The target was a nucleotide-binding universal stress protein of the UspA family from Lentzea.

Target sequence: MITPIGHTGTVVVGLDGSEAAQRAVRWAASEAARRKSSLRVVHAELPLPPDAPDLSGMARRALHEEALHWTEAAVEAALAVAPGLAVEVRVEVGSALRLLEEESETAALVVVGSRGLGGFAGLLLGSVAVGLSCHSRCPMVVVRGDDLVPDGPVVVGVNGSPENWHVLDRAFEEAGARGAELVAVHAWRPPLGTPGIAESVGIVWSELDVVRGAKVVQRLEACADRHPGVKVSTHVVHGSAAHRLVEFAHGAALLVVGARGTGGLTGMVLGSTSQAVLRHAPCPVLLVRPVLAEQVEHAAR

Starting minibinder sequence: HERMRTVTVYARLRNKDGKEIEASFSAEAPVGEIITLEWIKKNMHEQNPDEIPDPDDWLFGIDSIIYKAN

Predicted starting complex, target first:
Amino acid sequence: MITPIGHTGTVVVGLDGSEAAQRAVRWAASEAARRKSSLRVVHAELPLPPDAPDLSGMARRALHEEALHWTEAAVEAALAVAPGLAVEVRVEVGSALRLLEEESETAALVVVGSRGLGGFAGLLLGSVAVGLSCHSRCPMVVVRGDDLVPDGPVVVGVNGSPENWHVLDRAFEEAGARGAELVAVHAWRPPLGTPGIAESVGIVWSELDVVRGAKVVQRLEACADRHPGVKVSTHVVHGSAAHRLVEFAHGAALLVVGARGTGGLTGMVLGSTSQAVLRHAPCPVLLVRPVLAEQVEHAAR
Amino acid sequence: HERMRTVTVYARLRNKDGKEIEASFSAEAPVGEIITLEWIKKNMHEQNPDEIPDPDDWLFGIDSIIYKAN
Repeated sequence: MITPIGHTGTVVVGLDGSEAAQRAVRWAASEAARRKSSLRVVHAELPLPPDAPDLSGMARRALHEEALHWTEAAVEAALAVAPGLAVEVRVEVGSALRLLEEESETAALVVVGSRGLGGFAGLLLGSVAVGLSCHSRCPMVVVRGDDLVPDGPVVVGVNGSPENWHVLDRAFEEAGARGAELVAVHAWRPPLGTPGIAESVGIVWSELDVVRGAKVVQRLEACADRHPGVKVSTHVVHGSAAHRLVEFAHGAALLVVGARGTGGLTGMVLGSTSQAVLRHAPCPVLLVRPVLAEQVEHAAR
Repeated sequence: HERMRTVTVYARLRNKDGKEIEASFSAEAPVGEIITLEWIKKNMHEQNPDEIPDPDDWLFGIDSIIYKAN
């Protein structure tokens, strides 16, 4: 069992005046209420270029008034979703990425929209979300999709590696907390292009994939024993992991993936499956990272 | 002791004559038991005996295997 750092702490949401950010605020407020925790709304005001004079301070004041307007609207939206929620606001001049990374050191969860101001519809992932996927010290959610399905299942991508256990445990926890079913998806694919699916799969890949899938299922069943109230189905499917996960995410409440895909580099990198999912999933995506030296509190006792 | 799960298999099959069919089955197996290709072939025949009288005559292109606890 893995206990994430800051699991019971504040939910933090990034705000920049975009409609994506407003959807993220409402999602984060609902999440904070479900956790019986507080919500912190965080906004980074645009720094003025050092070579652009602001002789009367009018530009700085205008940006600050805009920030107050957006944060007041965000607090109102959060309280409309969750009356009685404790809502805090943090506004600072600077980089949204660095501010949210700092918040992630103590937060239970950092929530962002899929894109910021000026983004294109549907397919782009904003630079703040990309940066946080590499640098966040706590789990993060990218709120995606136009029509959220809060009563839908939780979907989790599993790759069978031992490092995937904490991602599975987190997905079971999320499903249990929501009273949702868990849909675990393990996708497999031949290492090279397929000459003819029946011939390739029937001889070599069918045998290997059945055995590999069965081992993934054994590991998932052991995890399920630690979460007996969660109804789970495990889908061992042929295809690209990213494409199959996006398919399963239609109608899901949450898609859970790990920060390191197959073949990740030393350190904190986002694998290709997680990158594609963050860009294309039709539902909120929870990105789970390994809990490493941040377990020092346990050891320093 | 005997926790059971439902296993559902979807596959595309091709025989040496080039005939292709889509076939599926659901069957129970004990939790923890490794599902093998032999188990799949046996159940595919048993539940589709007219179409697949001998599963060894077919190449199995397994599309998905779904495990649900009972």

Structures and outcomes alike were computed rather than measured, with each substitution's effect inferred from the predicted interface.

The first candidate carried the binder substitutions Leu37→Lys + Ile62→Ala. Leu37, in the binder's first helix, had rested against target Glu207, while Ile62, in its third strand, had grazed target Trp188, Ser206, Val210 and His238. Predicted binding was far weaker than for the starting sequence, which remained the working design. The binder could not be placed reliably, perhaps because two nonpolar side chains supporting its binding face were gone.

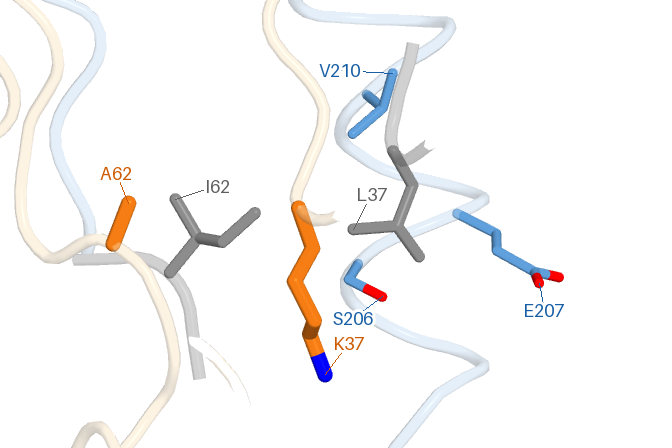
Leu37→Lys + Ile62→Ala near target Ser206, Glu207 and Val210, with old side chains gray, new ones orange and target residues blue. Throughout, dashed lines are the polar contacts of just the one model drawn; some don't hold up in repeat predictions, and the text doesn't count them.

Ile66→Tyr + Tyr67→Asn altered neighbours in the third strand. Ile66 had lain against target His235, and Tyr67 against target Val217, Thr234 and Val236, pairing its backbone with that of Thr234. The modelled interaction became much weaker, and no dependable complex emerged. Small, polar asparagine probably could not cover the valines as a ring had, although either substitution may have contributed.

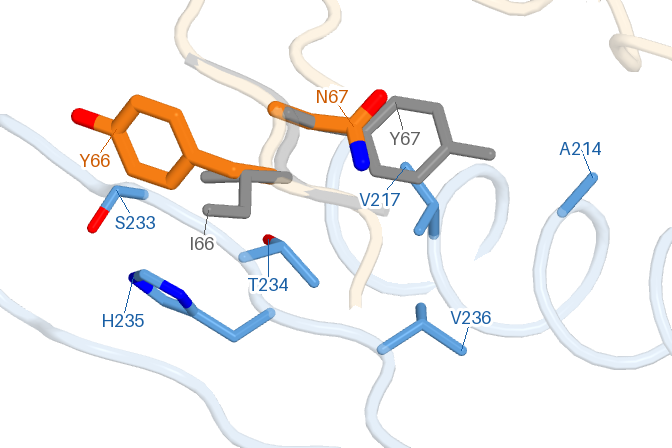
Ile66→Tyr + Tyr67→Asn with target Val217, Thr234, His235 and Val236.

Ile35→Phe + Ile65→Tyr replaced a loop residue lightly touching target Val210 and Ala214, and a strand residue paired through its backbone with target Val236. This candidate came out far behind in the prediction. Its placement was uncertain, so crowding by the two rings was only a possible explanation.

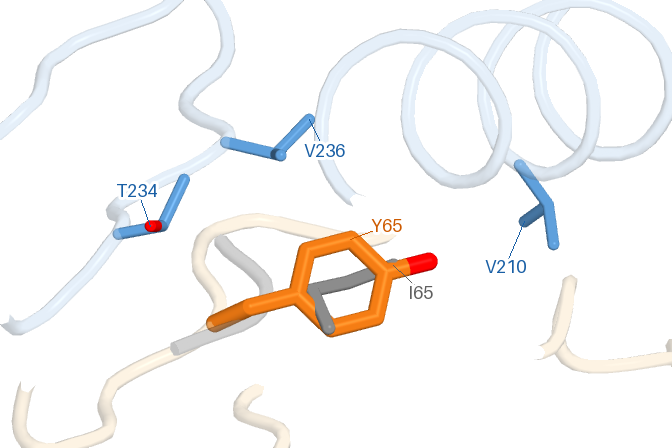
Ile65→Tyr, overlaid on the working design's pose, beside target Val210, Thr234 and Val236.

Leu59→Gly + Phe60→Trp changed the early part of the third strand, where Leu59 had brushed target Ile203 and Phe60 had made a backbone hydrogen bond to target Ser206. Predicted binding was essentially unchanged, and the pair was not kept. Gly59 found no lasting contact and Trp60 only skimmed target Ile203, Val204 and Trp205, suggesting that this stretch contributed little at that stage.

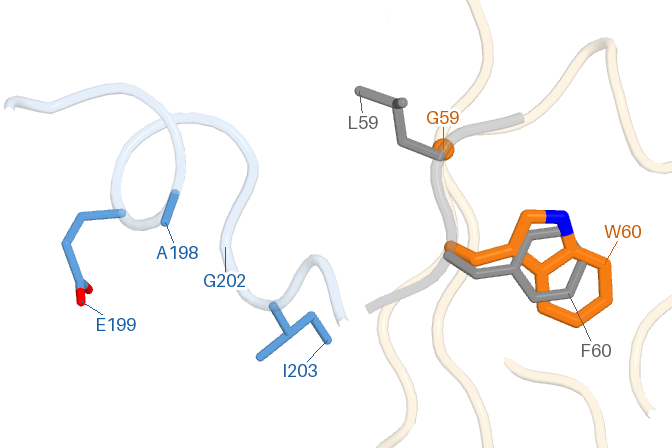
Leu59→Gly + Phe60→Trp near target Ala198, Glu199, Gly202 and Ile203.

In Arg14→Trp + Ile35→Tyr, the first-strand arginine had lacked a consistent partner, and the isoleucine had just reached target Val210 and Ala214. The modelled interaction weakened. Trp14 likewise found no partner, and although Tyr35 settled against both target residues, binder Arg5 stopped packing against target Glu221. The larger ring may have shifted the binder, but its effect was not isolated.

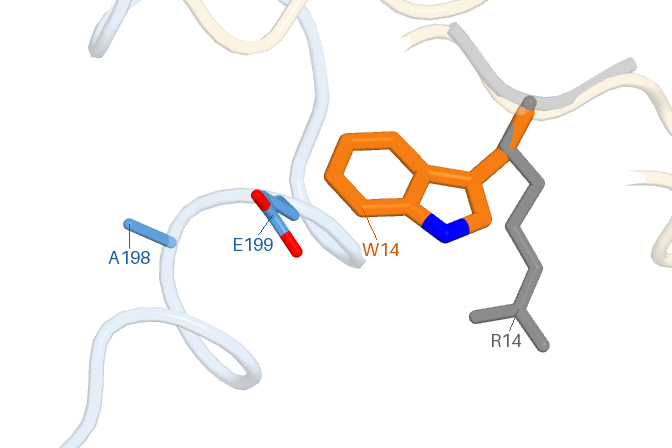
Arg14→Trp with target Ala198 and Glu199.

Arg3→Lys + Tyr67→Lys exchanged a loop arginine, salt-bridged to target Asp225, and the tyrosine covering target Val217 and Val236. Predicted binding fell sharply, leaving no trustworthy arrangement of the chains. Because the first substitution preserved charge, the likelier cause was the charged lysine replacing a ring on a nonpolar patch.

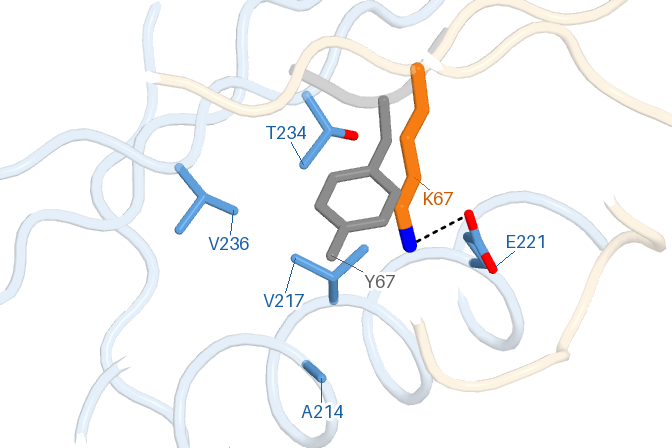
Tyr67→Lys among target Ala214, Val217, Glu221, Thr234 and Val236.

Val31→Lys changed a single loop residue that had leaned on target Glu221. The candidate came out about level in the prediction and was not adopted. Lys31 kept that contact and formed a salt bridge to target Asp225, but binder Arg3 lost its own bridge there, and binder Gly32 lost its hydrogen bond to Glu221. The gain and losses apparently cancelled.

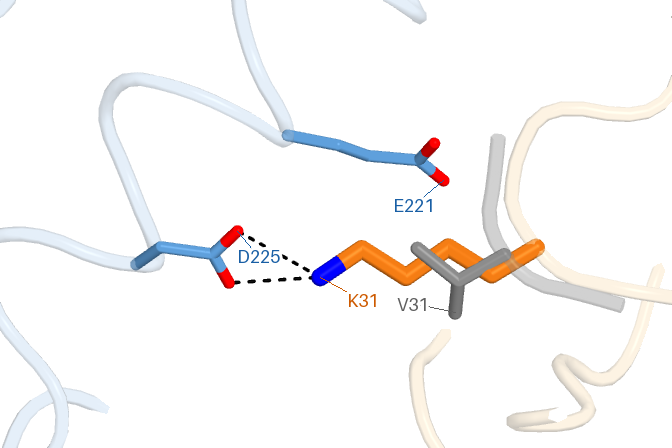
Val31→Lys beside target Glu221 and Asp225.

Arg3→Lys + Leu59→Tyr revisited the bridge to target Asp225 and the faint contact with target Ile203. The modelled interaction held roughly steady, and the working design stayed as it was. Lys3 maintained the bridge, while Tyr59 made no stable contact. Either positive side chain therefore seemed adequate at position 3, further implicating Tyr67→Lys in the earlier loss.

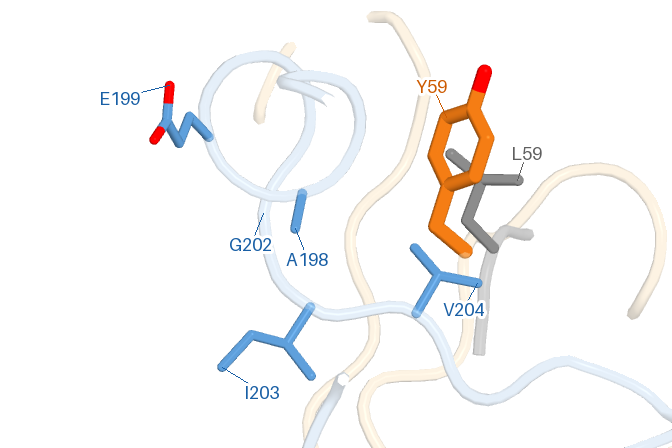
Leu59→Tyr near target Glu199, Ile203 and Val204.

Gly32→Asp + Tyr67→Phe replaced a loop glycine, whose backbone had hydrogen-bonded to target Gln218 and Glu221, and removed the hydroxyl from the ring lying on target Val217, Thr234 and Val236. Predicted binding was weaker. Phe67 retained the valine contacts and backbone pairing, but Asp32 no longer engaged the target. Binder Arg5 and Leu37 also lost packing, although binder Asp63 gained a salt bridge to target Arg244. An acidic residue near Glu221 plausibly displaced the loop, though the missing hydroxyl could also have mattered.

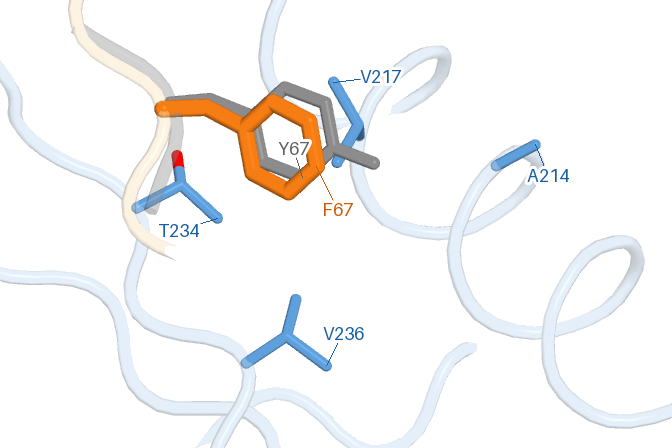
Tyr67→Phe with target Ala214, Val217, Thr234 and Val236.

Ile34→Leu + Phe60→Tyr involved a loop residue seated on Ala214 and Gln218 of the target helix, and the strand residue bonded to target Ser206. The candidate came out ahead in the prediction and became the working design. Leu34 additionally reached target Lys215, and Tyr60 paired its backbone with that of target Trp205. Binder Arg5 and Ser64 lost some packing, and binder Asp63 lost its backbone bond to target His238. A better fit of leucine on the helix, the new pairing, or both may have outweighed these losses.

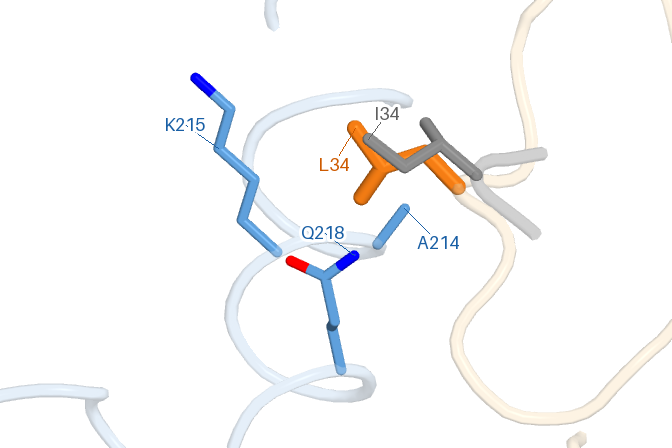
Ile34→Leu against target Ala214, Lys215 and Gln218.

Ile35→Lys + Leu59→Met altered two light contacts, the first with target Val210, Val211 and Ala214 and the second with target Val204. The modelled interaction was much weaker. Lys35 lay against Val210 and Met59 grazed target Ser200, while contacts shifted elsewhere and binder Gly32 lost its bond to target Gln218. A charge beside this nonpolar helix face may have unsettled the binder's loop.

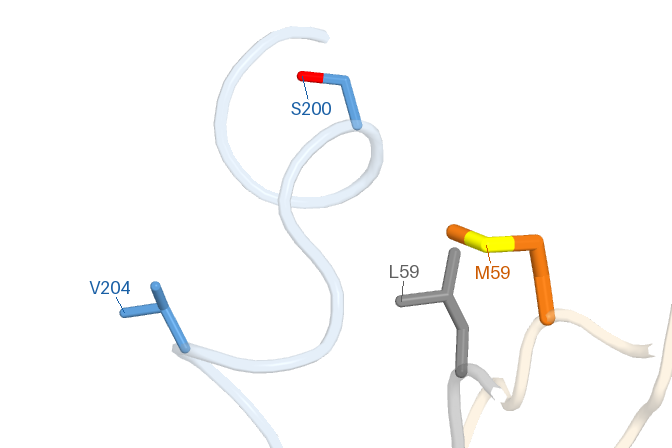
Leu59→Met near target Ser200 and Val204.

Ser64→Glu lengthened a third-strand residue that had scarcely reached target Val236 and Val237. Predicted binding strengthened, and the substitution joined the working design. Glu64 hydrogen-bonded to target His235 and packed against both His235 and Val237. Its extra length probably supplied the packing while bringing a hydrogen-bond acceptor to the histidine.

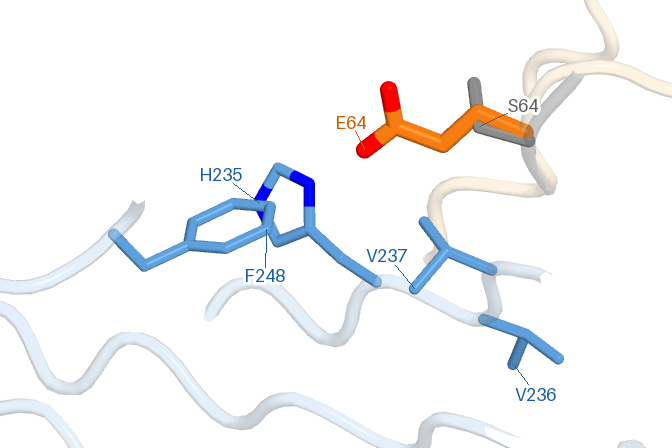
Ser64→Glu with target His235, Val236, Val237 and Phe248.

Ile62→Leu + Glu64→Tyr replaced that partner of target His235, together with an isoleucine that by then rested on target Trp205 and made a backbone hydrogen bond to it. In the prediction, this candidate fell far behind. No reliable complex was available to explain why, but altered branching beside the tryptophan and loss of the carboxylate were both plausible causes.

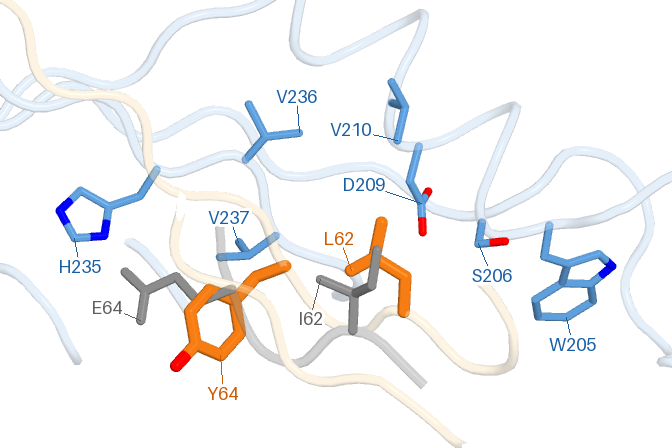
Ile62→Leu + Glu64→Tyr near target Trp205, Val210, His235 and Val237.

Arg5→His + Glu64→Val changed the first-strand residue salt-bridged to target Glu221 and the glutamate contacting target His235 and Val237. Predicted binding was far weaker, with the binder's position unresolved. Histidine is short and mostly neutral, and valine's side chain cannot hydrogen-bond, so two polar links were probably lost together.

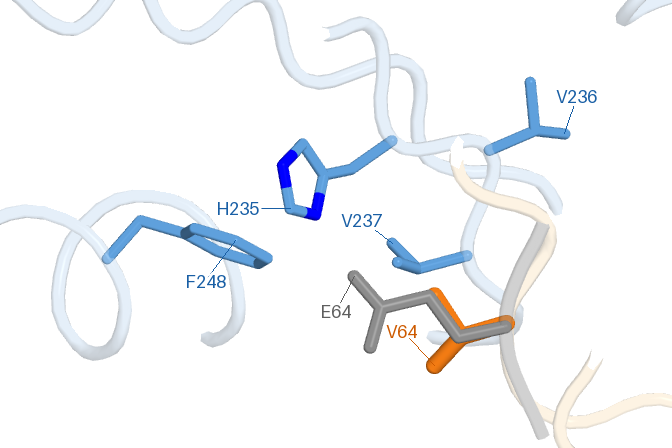
Glu64→Val beside target His235, Val236, Val237 and Phe248.

Gly61→Phe added a ring where the third strand had passed lightly over target Val201, Ile203 and Val204. The modelled interaction became weaker. Phe61 only brushed target Glu199 and Trp205. Binder Tyr60 lost its backbone pairing, and binder Glu64 and Ile65 lost packing against target His235 and Trp205, respectively. Glycine's small size or flexibility seemed to let the strand sit closely.

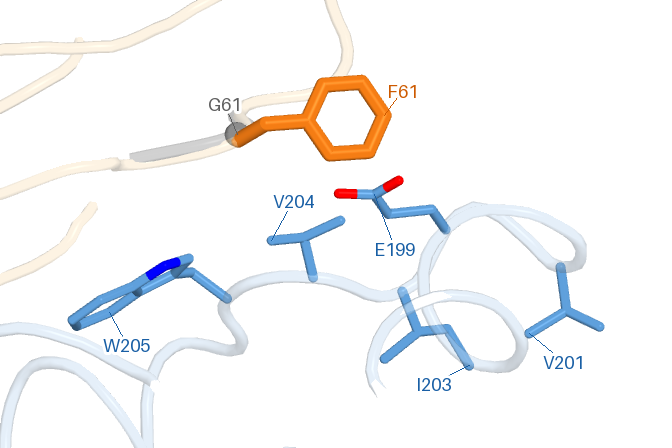
Gly61→Phe among target Glu199, Val201, Ile203, Val204 and Trp205.

Lys68→Glu + Ala69→Leu lay further along the same strand, where Lys68 had contacted target Ser233 and Ala69 had paired with the backbone of target Val232. Predicted binding was stronger, and both substitutions were retained. Glu68 touched Val232 and Ser233 only faintly, whereas Leu69 kept the pairing and also packed against Val232. Added nonpolar contact was a likely reason, although the charge reversal was not tested separately.

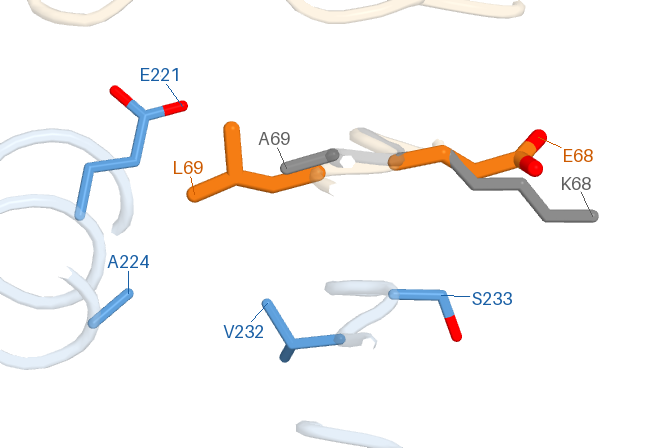
Lys68→Glu + Ala69→Leu with target Glu221, Ala224, Val232 and Ser233.

The best design overall thus carried Ile34→Leu + Phe60→Tyr + Ser64→Glu + Lys68→Glu + Ala69→Leu. Its interface was modelled with confidence, and its predicted binding was far stronger than at the start.

Final sequence: HERMRTVTVYARLRNKDGKEIEASFSAEAPVGELITLEWIKKNMHEQNPDEIPDPDDWLYGIDEIIYELN

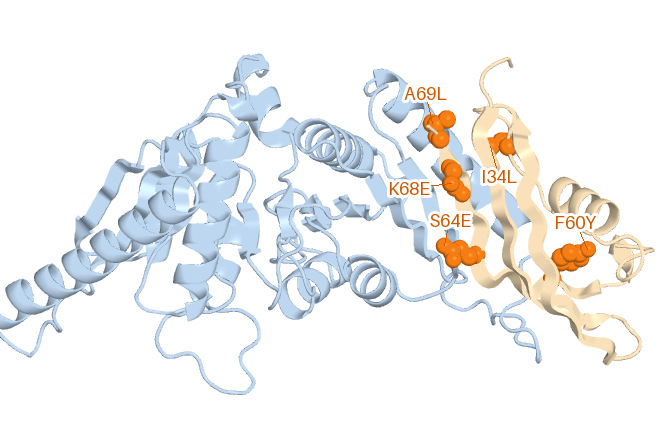
The final complex, with the target pale blue, the binder pale orange and side chains that differ from the start as orange spheres.

The predictions favored a binder strand paired with the target backbone, joining binder positions 60, 65, 67 and 69 to target Trp205, Val236, Thr234 and Val232, respectively. Along it, single substitutions supported glycine at 61 and glutamate at 64, facing target His235. Paired substitutions pointed less firmly to tyrosine at 60, isoleucine at 62, 65 and 66, an aromatic ring at 67 over target Val217 and Val236, and leucine at 69.

Against the target helix, the favored design used binder Leu34 and Leu37 for packing, Gly32 for backbone hydrogen bonds, and positive side chains at 3 and 5 for target Asp225 and Glu221. Binder position 31 accepted lysine, and position 59 appeared fairly tolerant. The predictions disfavored a bulky ring at 61 and, in combination with other substitutions, aspartate at 32, rings or lysine at 35, lysine at 37, tyrosine or valine at 64, and asparagine or lysine at 67.